User: The target is a cupin type-2 domain-containing protein.

Target sequence: MPVVRSSEGVTHEIHGARFVSYASPRVGSRELCAWRGEIPAGTKAPAHTVDREEVFHLLTGELLITLDGRTERVTAGDTVIIGSGATLAVENPTDRTATSWVTTSVGLTAELADGTRITPPWAN

Starting minibinder: DSKYEVSEEDFKKAMKEMAKLVEQGLSFSEGFKKLKEKGFSDDLVENMKLFQMLNGEAFKEKVEKFAKLQ

All structures and effects on binding here are computed predictions, not measurements.

Does the variant with binder edits S29T, L50F and E57L bind more tightly or more loosely than the start?

Expert: More loosely, by prediction, so the start remains the working design. Originally, binder L50 nestles among target I14, I118, P121 and W122, S29 hydrogen-bonds through its backbone to target D114, and E57 grazes target K44. The variant cannot be placed reliably. Phenylalanine may crowd the hydrophobic patch, but no single edit can be blamed.

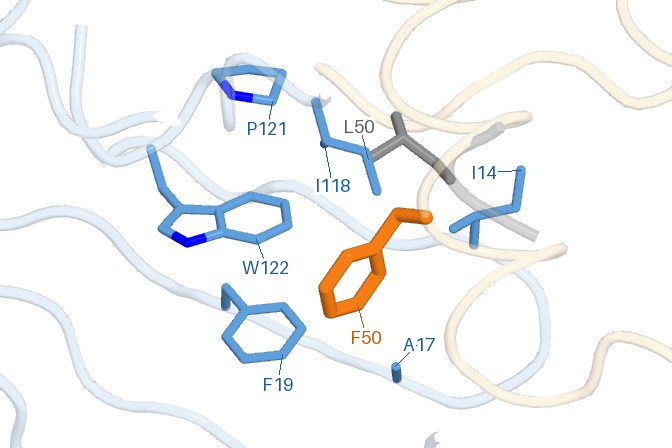
L50F near target I14, I118, P121 and W122, with the old side chain gray, the new one orange and target residues blue. Only one of the repeated predictions is pictured each time, with dashes for its possible hydrogen bonds; the description keeps to bonds found in a majority of the models.

User: True or false: S27T weakens binding.

Expert: False; predicted binding barely shifts. Neither serine nor threonine in this binder loop keeps contact with the target. S27 stays.

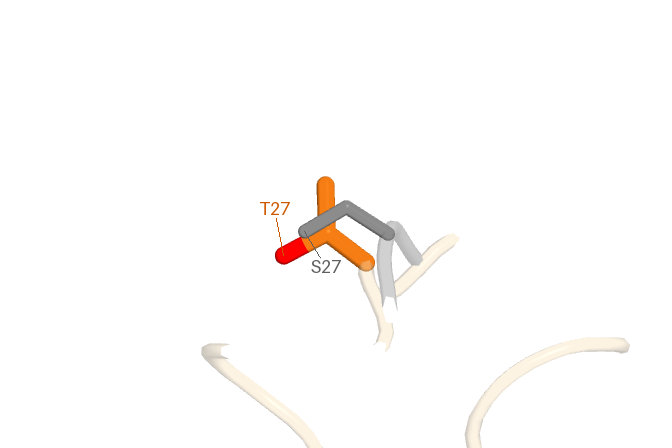
S27T, with no target residue close enough to draw.

User: Is the S41A variant a poorer binder?

Expert: No, it is modelled as equivalent. This loop position makes no lasting target contact with or without its hydroxyl, and the edit is not kept.

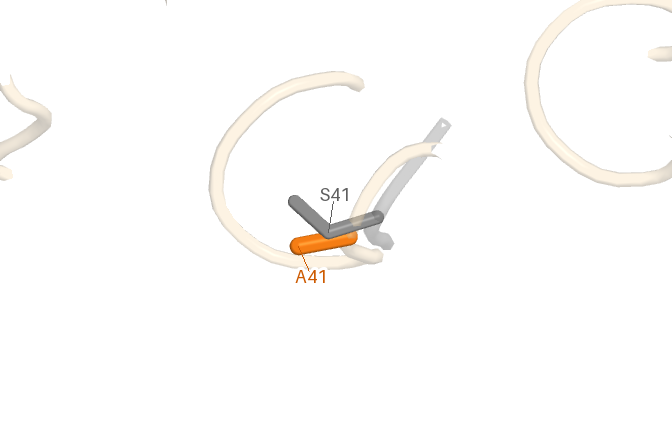
S41A, with no target residue within drawing range.

User: Does K49M tighten or loosen binding?

Expert: Neither; it is expected to bind about as well. Methionine lies against target T116 and I118 as lysine does, but loses the hydrogen bond to the backbone of target R117. That suggests the long carbon chain matters more than the charged tip. K49 stays.

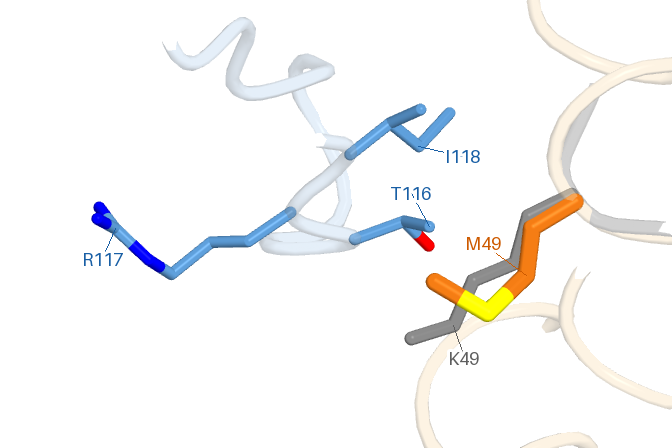
K49M beside target T116, R117 and I118.

User: True or false: L50Q makes a weaker binder.

Expert: True, it is predicted to be weaker. Glutamine still touches target I14 and P121 but lets go of I118 and W122, and binder N47 loses its backbone hydrogen bond to target H15. A polar amide probably suits this greasy patch poorly, so the edit is dropped.

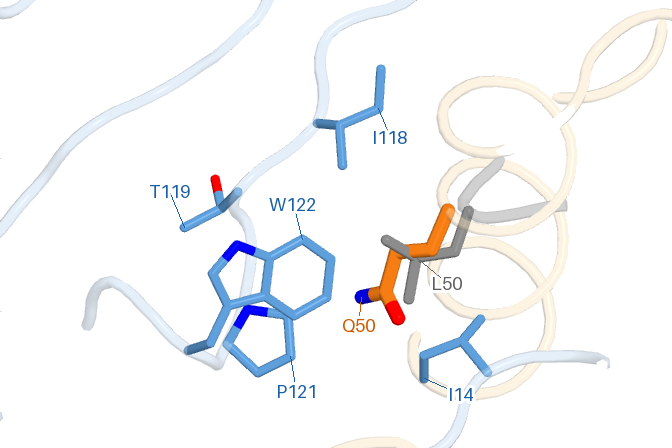
L50Q among target I14, I118, P121 and W122.

User: Is the variant with Y4F, F32L and L54F a poorer binder?

Expert: Yes, far poorer in the prediction, and it is discarded. In the working design, binder Y4 rests on target P121, F32 on target T116, and L54 on target A17 and F19. The variant has no dependable binding arrangement, so its contacts cannot show which edit does the harm.

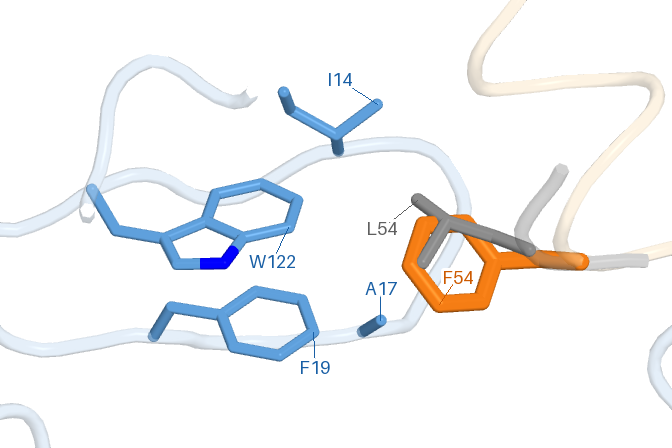
L54F near target I14, A17, F19 and W122.

User: Does the N55S variant bind more tightly or more loosely?

Expert: Neither; computed binding is about the same. Binder N55 only brushes target T43 and K44, so the shorter serine has little to lose, while binder K3 picks up target P121. The working design is unchanged.

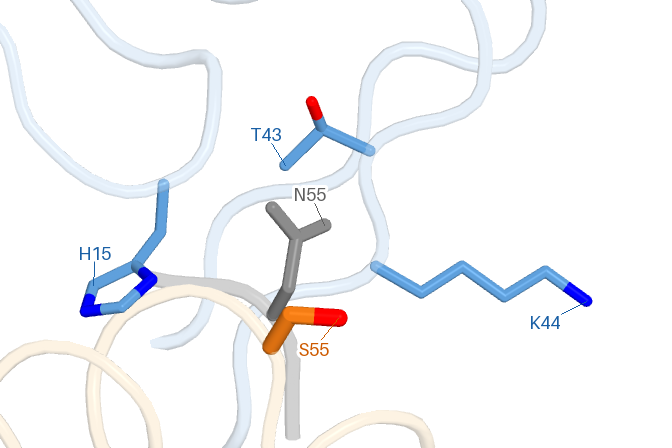
N55S with target H15, T43 and K44.

User: True or false: S29K, M53L and L69E together weaken binding.

Expert: False, predicted binding becomes stronger, and all three enter the working design. Where binder M53 meets target I118, the branched leucine also reaches A45, H48 and L112, plausibly filling that recess better. Binder K29 trades target D114 for G115 and T116, while position 69 stays out of contact.

Elsewhere, binder D43 gains a salt bridge to target R26, E8 a hydrogen bond to target H15, and S2 a contact with target V10. Binder Y4 leaves target P121, and N47 loses its hydrogen bonds to target H15. No one edit can take the credit.

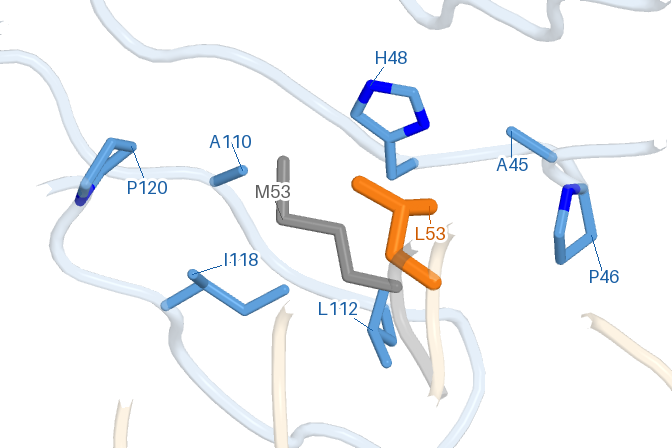
M53L among target A45, H48, L112 and I118.

User: Do D1N, K3F and F32A make a poorer binder than this working design?

Expert: Yes, a far poorer one is predicted, and none is kept. Binder D1 and K3 only skim the target, F32 leans on target T116, and none of their replacements holds a contact. The new links from binder S2, E8 and D43 vanish, although Y4 and L50 gain target P121. Removing the F32 ring may take away support for the interface, but that edit is not isolated.

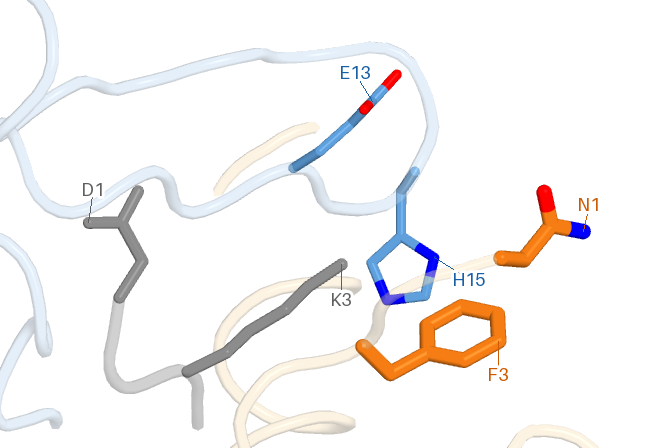
K3F and D1N near target E13 and H15, with the old binder laid onto the new pose.

User: With E8L, L54V and N55S, is binding tighter or looser?

Expert: Looser, as modelled, so these are dropped. Binder L8 cannot make glutamate's hydrogen bond to target H15, the shorter V54 only grazes target I14 where leucine sits against it, and S55 loses a faint touch on target K44. Binder S2 gains a hydrogen bond to the backbone of target T11. Since N55S alone is neutral in the starting design, the other edits are likelier causes.

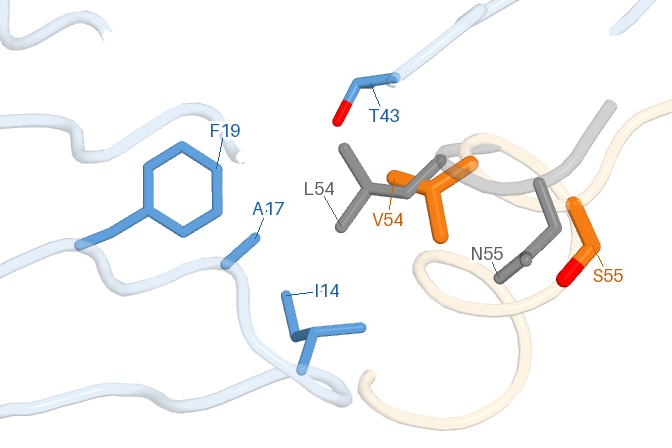
L54V and N55S near target I14, A17, F19 and T43.

User: True or false: L50V makes a weaker binder.

Expert: False, it is predicted to be stronger, and V50 joins the working design. Valine keeps target I14 and W122 while giving up I118, and binder E46 settles against target P121. Binder S2, N47 and L54 lose links to target V10, E13 and I14, respectively. The contacts do not clearly explain the gain; a smaller hydrophobic side chain may let the helix seat better.

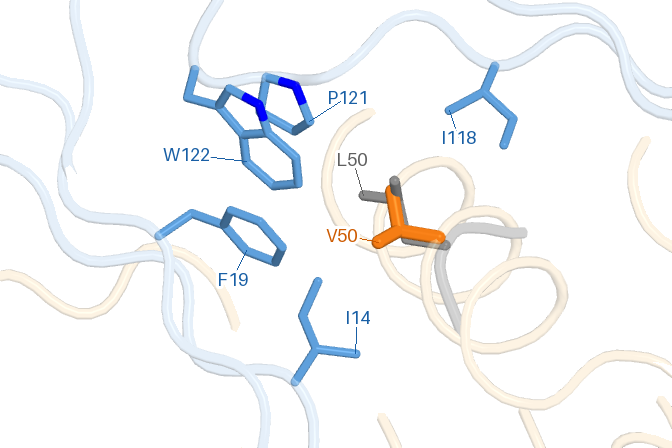
L50V among target I14, F19, I118, P121 and W122.

User: Is the variant with E5D, E8M and L54I a poorer binder?

Expert: Yes, it is computed to be poorer, and is set aside. Binder D5 gains a hydrogen bond to target H12, S2 gains one to target T11, and I54 rests on target A17. However, target H15 now has only packing from binder M8 in place of a hydrogen bond, and loses binder F66. These mixed changes leave the cause unclear.

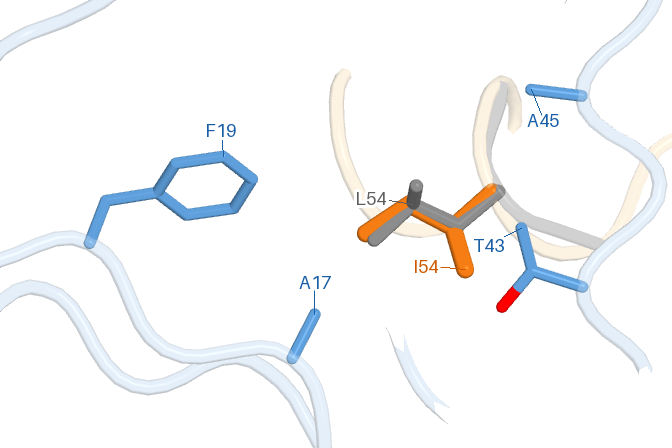
L54I beside target A17, F19, T43 and A45.

User: Does D43N bind more tightly or more loosely than the working design?

Expert: More loosely, according to the prediction. Binder D43 forms a salt bridge with target R26, whereas asparagine merely brushes target P121, and binder E46 also slips off that proline. Asparagine is about the same size but neutral, which points to the charge as what matters. D43 stays.

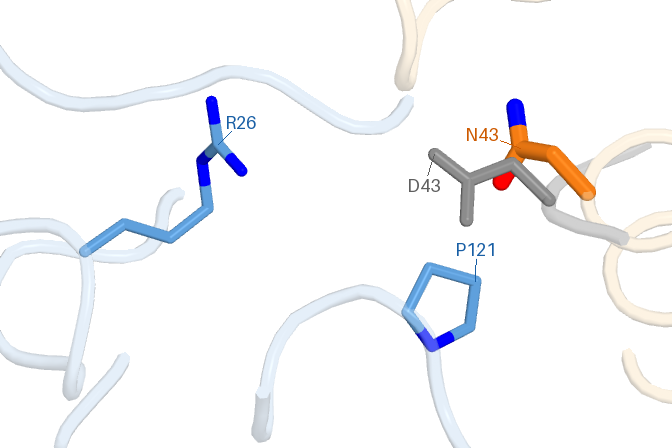
D43N with target R26 and P121.

User: True or false: E8D, N47S and F51W together weaken binding.

Expert: True, expected binding is weaker, and none carries forward. The shorter binder D8 loses the hydrogen bond to target H15. S47 still meets target I14, W51 still covers target I14 and H15, and binder V50 gains target F19. The lost bond or the bulkier ring could contribute, but their effects cannot be separated.

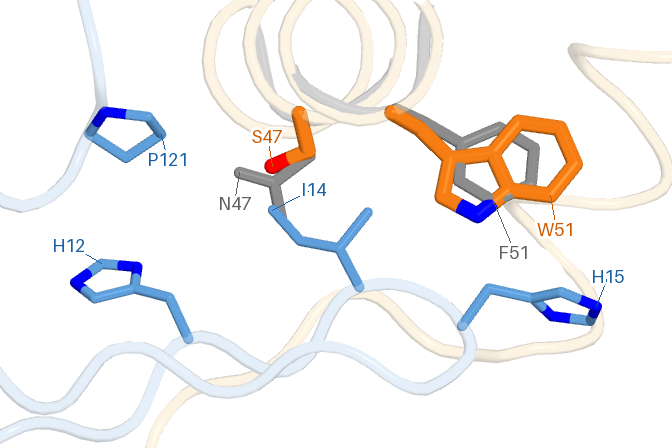
F51W and N47S near target H12, I14, H15 and P121.

User: Is the variant with Y4R, E8A and N47H a poorer binder?

Expert: No, it is predicted to be better, and becomes the working design. Binder H47 keeps target I14 and adds both packing and a hydrogen bond with target H12. Binder K3 gains target R26, and V50 gains target F19. R4 and A8 lose their predecessors' contacts with target E13 and H15, so the E8 hydrogen bond is dispensable here. Histidine, a ring that also hydrogen-bonds, is a plausible but unproven source of the gain.

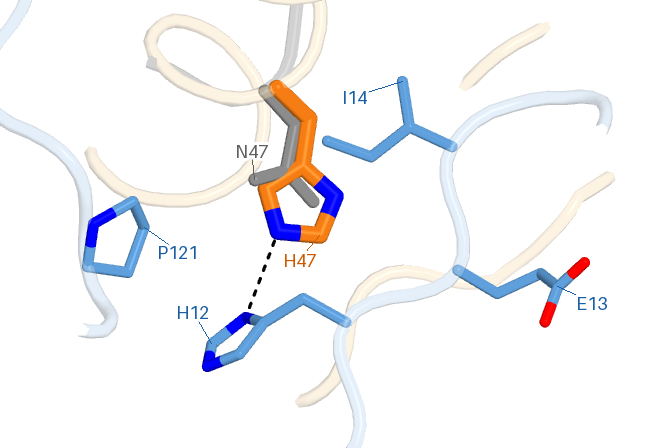
N47H beside target H12, E13, I14 and P121.

User: Does F11Y tighten or loosen binding?

Expert: It loosens predicted binding greatly, so F11 stays. Binder F11 lies against target H15, and tyrosine loses that contact, perhaps because its hydroxyl does not fit. The interface shifts too: binder K3, D43 and V50 lose packing with target R26, P121 and F19, respectively. Binder H47 gains target P121, while R4 meets target V10 and comes near the likewise positive target R26.

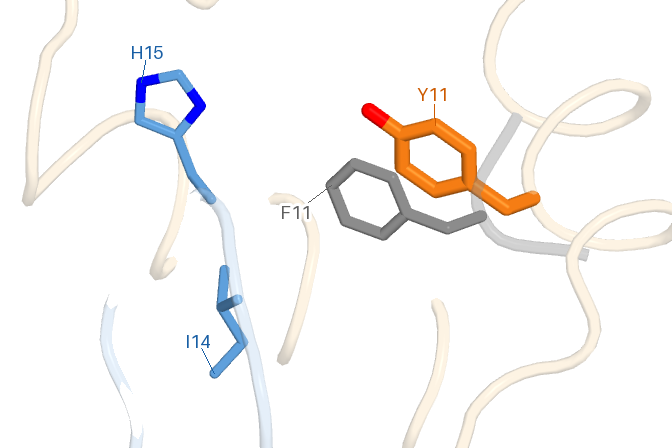
F11Y near target I14 and H15.

User: Which design is best overall, and what does this target want from a binder?

Expert: The best carries Y4R, E8A, S29K, N47H, L50V, M53L and L69E. It is predicted to bind far better than the start, with a confidently modelled interface.

Final sequence: DSKREVSAEDFKKAMKEMAKLVEQGLSFKEGFKKLKEKGFSDDLVEHMKVFQLLNGEAFKEKVEKFAKEQ

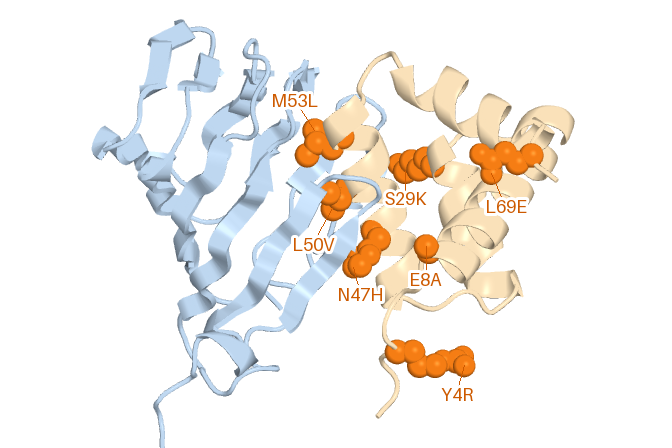
The whole final complex, with the target pale blue, the binder pale orange and side chains that differ from the start as orange spheres.

The predictions favor a hydrophobic face on the binder's third helix: V50 against target I14, F19 and W122; F51 against target I14 and H15; L53 among target A45, H48, L112 and I118; and L54 on target F19. Polar contacts border it, with binder D43 pairing with target R26, and binder E46, H47, K49 and Q52 hydrogen-bonding to target T119, H12, R117 and D114, respectively. From the other helices, binder F11 and F66 meet target H15, while K29 and F32 cover target T116.

Single edits give the clearest preferences for the binder: a small hydrophobic residue at 50, a negative charge at 43 and phenylalanine at 11. Support for H47 and L53 comes only from combined edits, and positions 27, 41, 49 and 55 tolerate the substitutions tried. The predictions argue against glutamine at 50, a neutral amide at 43 and an added hydroxyl at 11. Less certainly, because other edits come with them, they also disfavor shrinking F32, replacing L54 or adding bulk at 50 or 51.